Engineer: The target is an HPt domain-containing protein from Polaribacter reichenbachii, possibly only one domain of it. Two sequences to start from.
Target: MCRGNKESILKMVEVFIDQIPKFINELNTAFSDNDLLKIKNEVHKIKPTVHFFGAFKLKEQLLVIDGKTVNELGEIDLKHIIKNINFYASEVINELKTDYKIN
Starting nanobody, numbered sequentially along the chain: QVQLQESGGGLVQAGGSLRLSCKASGITFSSYSITWYRQAPGKERELVALISTSGTTSTVDSVKGRFTISRDNVQNTVYLEMNNLKPEDTAVYYCNARDFATGENYWGQGTQVTVSS

Modelled complex:
């Protein structure tokens, strides 16, 4: 188990900064396409990445989507949740770029 | 006034086929995601198939390879082709038109599908 390895942490941060914008793009596209199944699938796929980095506010919004059945998900206000996901993802990426001096 | 009308249900023997239609008035289907749900007696409604606004299709695992959803934007109609029907497919089938940005969520009245052994 690799602890305190700054080089490994930086590589993981760079993966996060690369992966999260791709996820956000796919999520926003699925929302505009009104594709309930794709929204749920994309959220499920990114959950481990978000959990690993301790992005708790972002994780909480993702769990609102992932914690519902497809039928239940169709009855909630996805517009508001997607907006929150976009906001918290942007905040986390900006903080990581600043903290680790990544452009 | 928005209305969704399902048709094409009926009684069919196991292994048979049916094509359900959902025709809309008051909206243009090409602006919505269209989903077929079904509800068997005493059970919760479940999603069966979806065609997105852009035309991407998805089906749930239990009907994969047997059911196909399609859309005809000129006729403002969505179809569910059901092949190799099984008794567990017996349910009332509903179409739903949804737009997440506006919060619009329209339901049809449903059409009965009964699959006998």
């Amino acid at each position: 188990m690799c602890r305190g390895n700054k080089e490994s942490i930086l590589k993981m941060v760079e993966v996060f900064i690369d992966q999260i914008p791709k996820f956000i793009n796919e999520l926003n596209t699925a929302f505009s396409d009104n594709d309930l199944l794709k929204i749920k699938n994309e959220v499920h796929k990114i959950k481990p990445t978000v959990h690993f980095f301790g992005a708790f506010k972002l994780k909480e919004q993702l769990l609102v989507i992932d914690g519902k059945t497809v039928n239940e998900l169709g009855e909630i206000d996805l517009k508001h949740i997607i907006k929150n996901i976009n906001f918290y993802a942007s905040e986390v990426i900006n903080e990581l770029k600043t903290d680790y001096k990544i452009n | 006034q928005v209305q969704l009308q399902e048709s094409g249900g009926g009684l069919v023997q196991a292994g048979g086929s049916l094509r359900l239609s959902c025709k809309a008035s008051g909206i243009t289907f090409s602006s919505y995601s269209i989903t077929w749900y079904r509800q068997a007696p005493g059970k919760e409604r479940e999603l069966v198939a979806l065609i997105s606004t852009s035309g991407t299709t998805s089906t749930v695992d239990s009907v994969k390879g047997r059911f196909t959803i399609s859309r005809d934007n000129v006729q403002n109609t969505v179809y569910l082709e059901m092949n190799n029907l099984k008794p567990e497919d017996t349910a009332v089938y509903y179409c739903n038109a949804r737009d997440f940005a506006t919060g619009e969520n329209y339901w049809g009245q449903g059409t009965q599908v009964t699959v006998s052994s």
Where does the nanobody sit?

Analyst: On a patch with two halves. One runs from the target's F31 through D33, N34 and D35 to L36, L37 and I39; the other from V70 and N71 through G74, E75 and D77 to K79. It mixes greasy side chains with acidic and polar ones. The binder's CDR2 works mainly on D33 and its CDR3 reaches across both halves, with F100 in the middle. Every structure here is modelled, and every shift in binding is computed, not measured.

Engineer: The first design changes S58N in CDR2 with D99N and G103D in CDR3. How does it fare?

Analyst: It is predicted to be very harmful, so the template stays as it is. The model finds no binding pose it can trust, so the new side chains have no contacts to read. The old ones did little: S58 grazed the target's L37, D99 grazed N34, and G103 had no steady contact. Those contacts don't explain so large a drop.

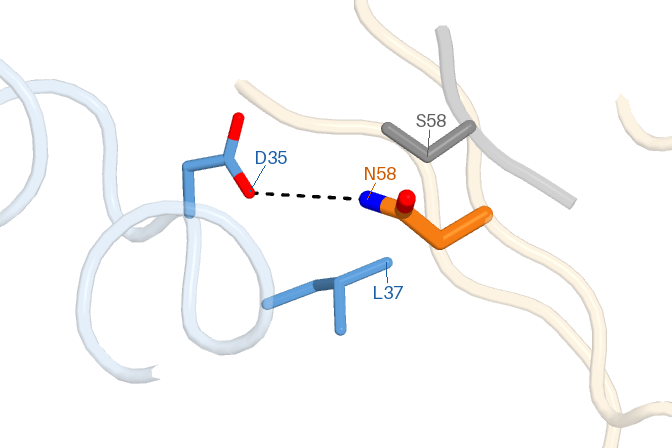
Close-up of S58N, with the old side chain gray, the new one orange and the target's D35 and L37 blue. In every panel, a dashed line is a polar contact in that particular model; the discussion ignores those that don't recur across predictions.

Engineer: Next, I34M in CDR1, again with D99N and G103D.

Analyst: Far inferior by the score, and the template is unchanged. I34 has no steady contact with the target, and the other two positions offer no more than D99's light touch on N34. The pose is again unreliable, and the contacts don't say why.

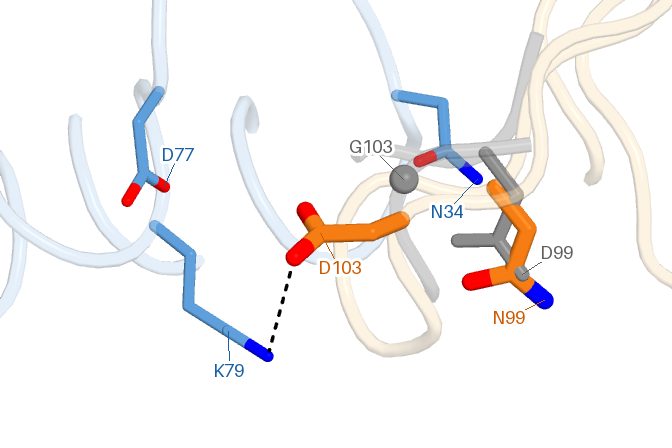
Close-up of G103D and D99N, with the target's N34, D77 and K79.

Engineer: What about S33T in CDR1, T53N in CDR2 and R98S in CDR3?

Analyst: This design is computed to be strongly unfavorable; the template stands. All three positions were in use. S33's side chain hydrogen-bonds to the backbone of the target's N34. T53 pairs backbone to backbone with D33, and its side chain bonds to D33's backbone and to N34. R98 lies against G74. No replacement contacts can be trusted. A likely factor is R98S, which swaps a long, charged side chain for a short, neutral one, but the three changes can't be separated.

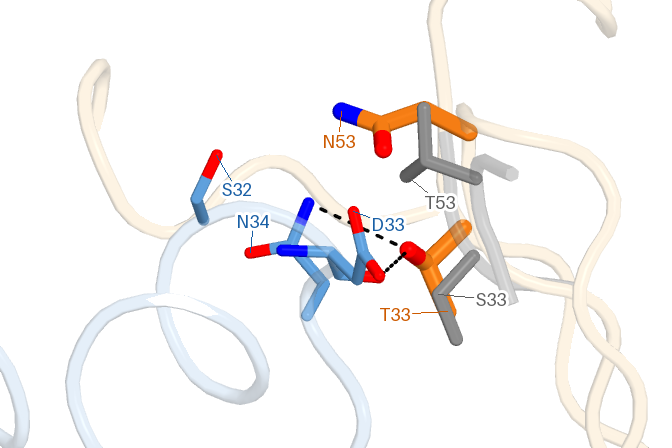
Close-up of T53N and S33T, with the target's S32, D33 and N34.

Engineer: Now three CDR2 changes: S52V, S54G and S58Q.

Analyst: Very harmful, by prediction, so nothing is carried forward. The side chains of S52 and S54 both hydrogen-bond to the target's D33, and S54's backbone does too. Valine and glycine have no side-chain group that can make such a bond, which probably hurts beside an acidic residue. S58 had only a faint contact with L37. The model gives no dependable pose.

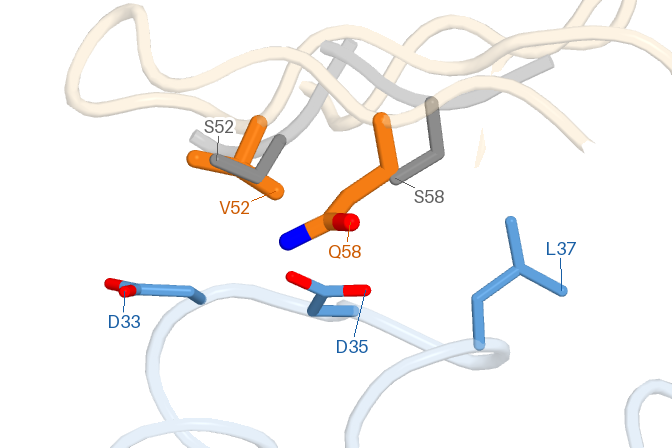
Close-up of S52V and S58Q, with the target's D33, D35 and L37.

Engineer: S58N and G103D come back, this time with A101E in CDR3.

Analyst: This one is superior by the score, by a plain margin, and becomes the template. N58 now rests against the target's L37. A101 offered K79 only a backbone hydrogen bond; E101 forms a salt bridge with it, and opposite charges suit each other there. D103 sits near D77, a like charge that may cost something. Elsewhere, R98 and N105 gain side-chain bonds to the backbones of L73 and G74, and F100 also touches D35. The first design had D99N where this one has A101E, so either the loss of one or the arrival of the other could matter.

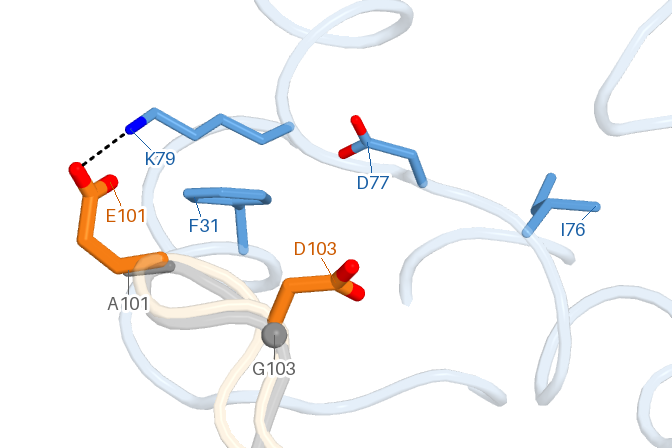
Close-up of A101E and G103D, with the target's F31, I76, D77 and K79.

Engineer: On that template, I34M, T57P in CDR2 and D99N.

Analyst: Computed to be strongly unfavorable, so the template stays. Neither I34 nor T57 had a steady target contact, and D99 only brushed N34. The pose can't be relied on, and nothing in the old contacts accounts for the result. Proline does restrict the backbone, so T57P is a suspect, no more.

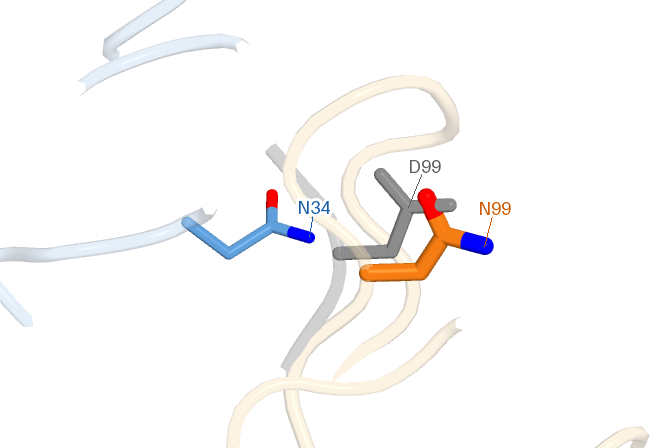
Close-up of D99N, laid onto the earlier design's pose, with the target's N34.

Engineer: S31L and Y32Q in CDR1, with N105L in CDR3?

Analyst: The set is predicted to be very harmful, and the template is kept. S31 and Y32 touched the target's N34 only lightly. N105's side chain hydrogen-bonds to the backbone of G74, and leucine can't do that, which may be part of the loss. No firm pose emerges to check it.

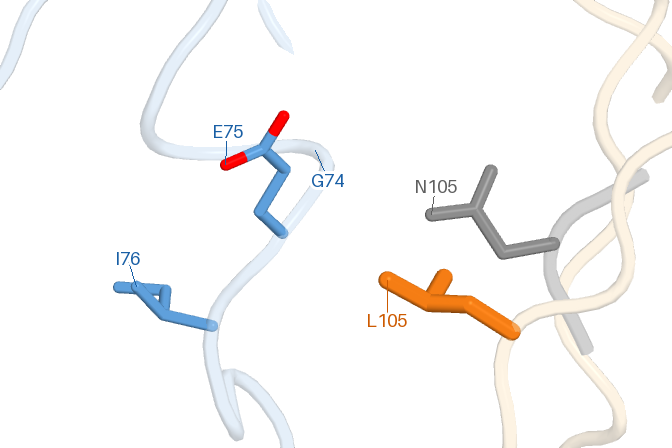
Close-up of N105L, with the target's G74, E75 and I76.

Engineer: Then T53S, D99N and F100L.

Analyst: Far inferior by the score; the template holds. F100 is the most connected residue in the interface, lying against the target's F31, N34, D35, L36, I39 and L78. Leucine is greasy too but has no aromatic ring, so it probably fills that space less well. T53S keeps the hydroxyl and drops a methyl. With no trustworthy pose, the blame can't be divided.

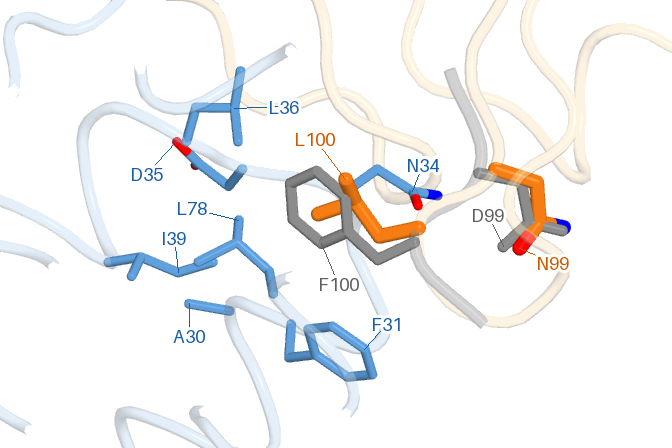
Close-up of F100L and D99N, with the target's A30, F31, N34, D35, L36, I39 and L78.

Engineer: I34M and D99N again, now with T102L in CDR3.

Analyst: It is computed to be strongly favorable, and all three changes join the template. Yet M34 and L102 have no steady target contact, and N99 touches N34 as lightly as D99 did. Around them, S31's backbone gains a hydrogen bond to N34 and D103 settles against D77, while R98 loses its contacts with L73 and G74, and E101 no longer lies against K79. These contacts don't explain so large a gain. The earlier set with I34M and D99N carried T57P instead of T102L, so the proline may hurt, the leucine may help, or both.

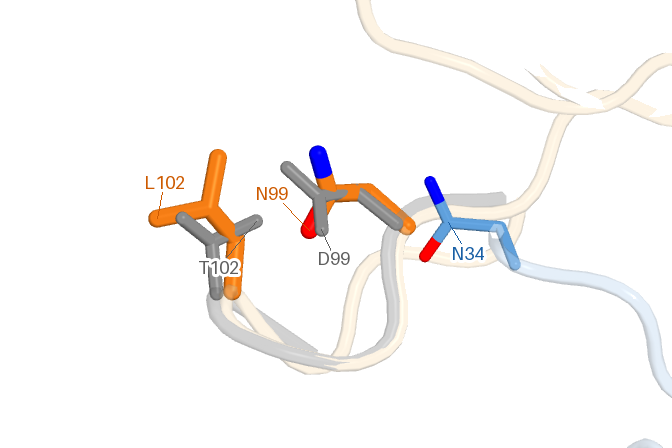
Close-up of D99N and T102L, with the target's N34.

Engineer: From the new template: S31N, S52N and F100Y.

Analyst: Very harmful, the prediction says, so the template is unchanged. S31's backbone bonds to N34, S52's side chain bonds to D33, and F100 fills the greasy centre. Tyrosine keeps the ring but adds a polar hydroxyl, perhaps unwelcome among F31, L36, I39 and L78. The model is unsure of the pose, so that remains a guess.

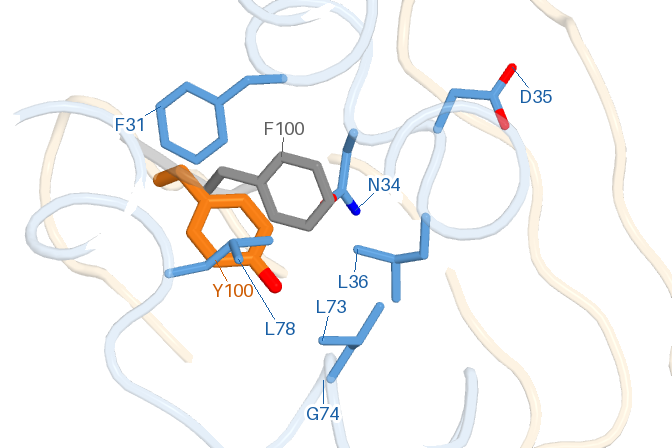
Close-up of F100Y, with the target's F31, N34, D35, L36, L73, G74 and L78.

Engineer: F100Y once more, with R98L and E101D?

Analyst: Again far inferior by the score, and the template stays. In the template, R98's side chain hydrogen-bonds to the backbones of the target's G74 and I76; leucine can't, a probable cost. E101D keeps the charge on a shorter side chain, and E101's remaining contact with K79 comes from its backbone. No clear pose shows which change matters most.

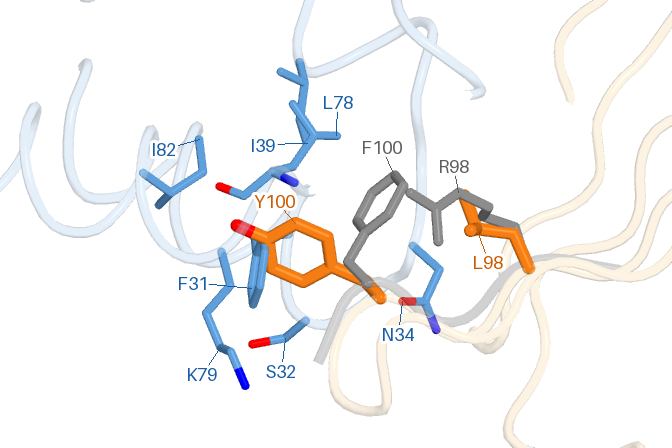
Close-up of F100Y and R98L, laid onto the earlier design's pose, with the target's F31, S32, N34, I39, L78, K79 and I82.

Engineer: S31M, L50M in CDR2 and E101R.

Analyst: This is computed to be strongly unfavorable, and the template is retained. L50 lies against the target's D35, and E101 bonds through its backbone to K79. Arginine there would put positive charge beside a positive lysine, a plausible source of repulsion. The pose is too uncertain to confirm it.

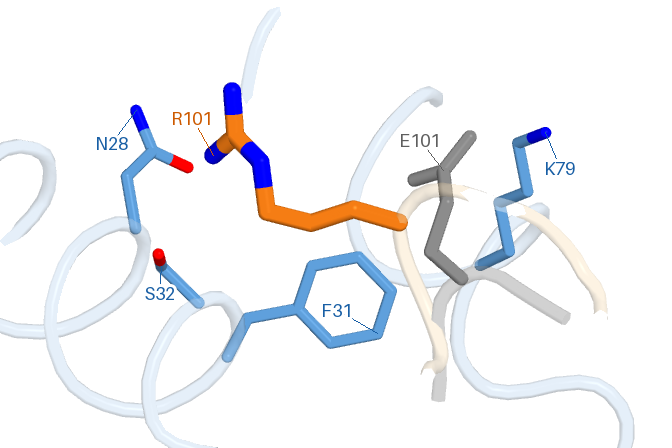
Close-up of E101R, with the target's N28, F31, S32 and K79.

Engineer: What do S31N, L50Q and T53V do together?

Analyst: They are predicted to be very harmful, so the template doesn't move, but here the new contacts can be read. V53 keeps its backbone pairing with D33 and still touches D33 and N34, but the threonine's side-chain hydrogen bonds are gone. Valine is close to threonine in size but can't make them, which likely contributes. N31 loses S31's backbone bond to N34, Q50 moves from D35 to L36, and D103 leaves D77.

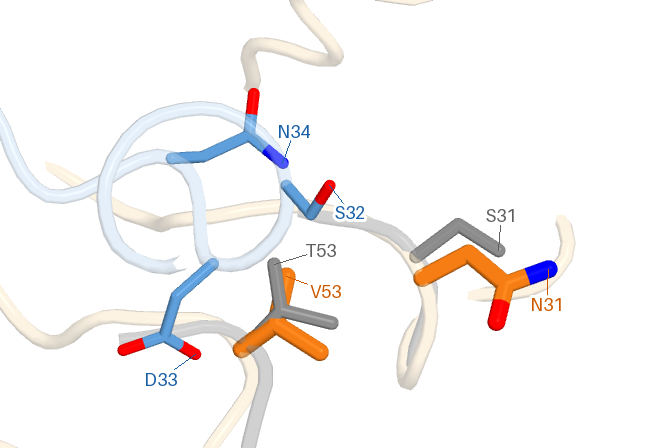
Close-up of T53V and S31N, with the target's S32, D33 and N34.

Engineer: S31Y, R98Q and F100R?

Analyst: Far inferior by the score; the template remains. The binder shifts on the target. R100 keeps F31 and a hydrogen bond to N34 but gives up D35, L36, I39 and L78, probably because a charged side chain suits greasy surroundings poorly. Q98 touches N34 instead of bonding to G74 and I76, and Y31 finds no steady contact. New bonds from S33 to D33's backbone, from N58 to D35 and from L47's backbone to N71 don't make up for it.

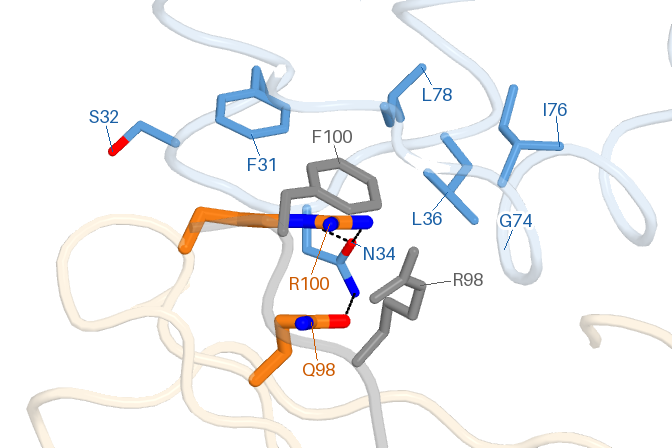
Close-up of F100R and R98Q, with the target's F31, S32, N34, L36, G74, I76 and L78.

Engineer: S31G, T53P and F100W.

Analyst: Computed to be unfavorable, plainly but not drastically, and the template stays. The binder shifts again. W100 still lies against F31, N34 and L78, adds K79 and bonds to both N34 and K79, but loses D35, L36 and I39. P53 has no steady contact where T53 had several, and proline's side chain can't hydrogen-bond, so this is a likely cost. G31 loses its bond to N34 as well.

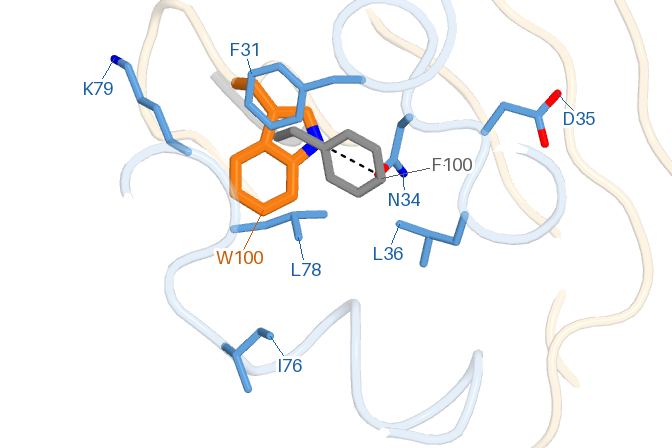
Close-up of F100W, with the target's F31, N34, D35, L36, I76, L78 and K79.

Engineer: And S33H, T53Y and R98S?

Analyst: Very harmful, as predicted, with no change to the template. Histidine and tyrosine are much bulkier than the serine and threonine that bond to N34 and D33, so crowding is a fair suspicion. R98S also removes the arginine that bonds to G74 and I76. No settled pose supports one cause over another.

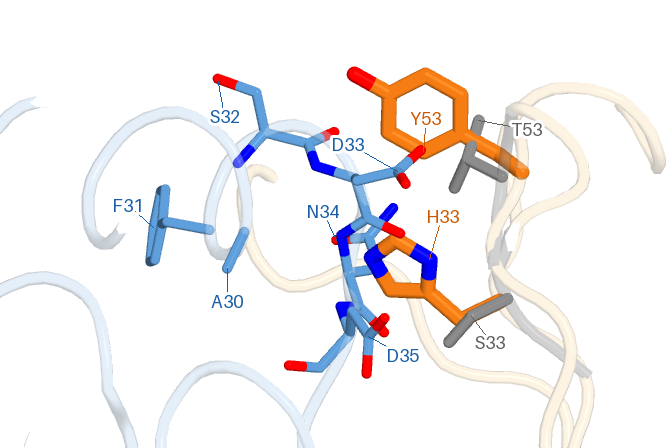
Close-up of T53Y and S33H, laid onto the earlier design's pose, with the target's A30, F31, S32, D33, N34 and D35.

Engineer: S54M, N99D, which restores the starting residue, and F100I?

Analyst: It is far inferior by the score, so the template is kept. I100 holds only F31 and N34 of F100's six neighbours; it is greasy but smaller and not aromatic, which fits the loss. M54 loses both of S54's bonds to D33, and D99 has no steady contact. S31 and S33 also lose their bonds to N34. New touches by V60 on L37 and R98 on N34 don't compensate.

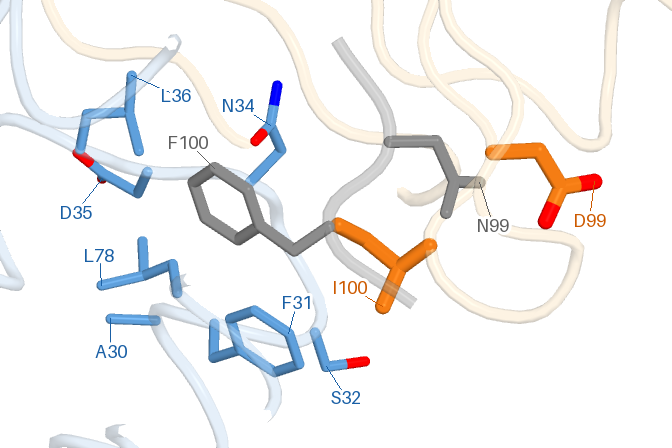
Close-up of F100I and N99D, with the target's A30, F31, S32, N34, D35, L36 and L78.

Engineer: N99D, E101A and D103G would return three CDR3 positions to their starting residues.

Analyst: That is computed to be strongly unfavorable, and the template stands. G103 would remove the like charge near the target's D77, but also D103's contact with it. E101 bonds to K79 through its backbone, which alanine also has. The pose is unreliable, and the contacts don't settle why the reversal costs so much.

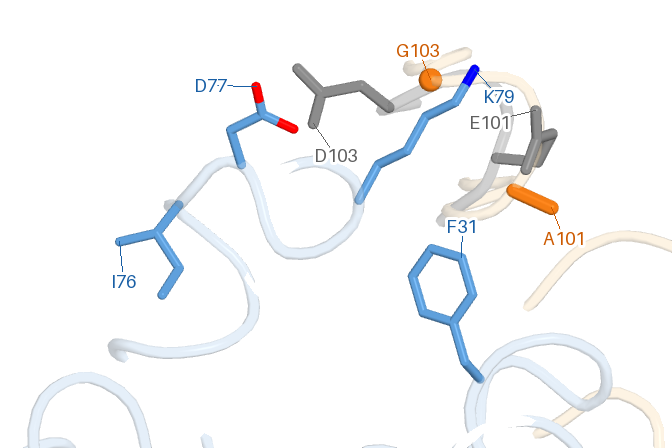
Close-up of E101A and D103G, with the target's F31, I76, D77 and K79.

Engineer: So which design is best overall?

Analyst: The template that gained I34M, D99N and T102L on top of S58N, A101E and G103D. It is predicted to be far superior to the start, with a confidently modelled interface.
Best design: QVQLQESGGGLVQAGGSLRLSCKASGITFSSYSMTWYRQAPGKERELVALISTSGTTNTVDSVKGRFTISRDNVQNTVYLEMNNLKPEDTAVYYCNARNFELDENYWGQGTQVTVSS

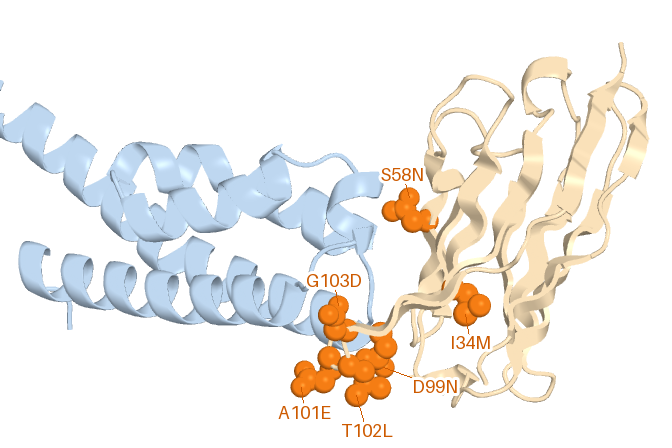
The whole final complex, target pale blue and binder pale orange, with the side chains that differ from the start as orange spheres.

Engineer: What does this target want from a binder?

Analyst: The predictions favor a large, greasy aromatic at 100, set among the target's F31, L36, I39 and L78. Leucine, isoleucine, tyrosine, arginine and tryptophan all appear in losing sets, the tryptophan set losing least, though always with other changes. Facing D33 and N34, they favor small side chains that can hydrogen-bond: serine at 33, 52 and 54, threonine at 53. Avoid greasy or bulky replacements there; even T53S and S33T sit in losing sets. At 98, keep the long, positive arginine that reaches the backbones of G74 and I76, and at 105 a polar asparagine for G74 and E75. R45, in salt bridge with E75, and L47, against L37 and V70, look useful but are never varied. Near K79, a negative residue at 101 makes sense and a positive one looks risky. D103 stays in the best design despite its neighbour D77, so its value is unclear. Positions 34, 99 and 102 show that changes with little direct contact can accompany a large predicted gain, for reasons the contacts don't reveal.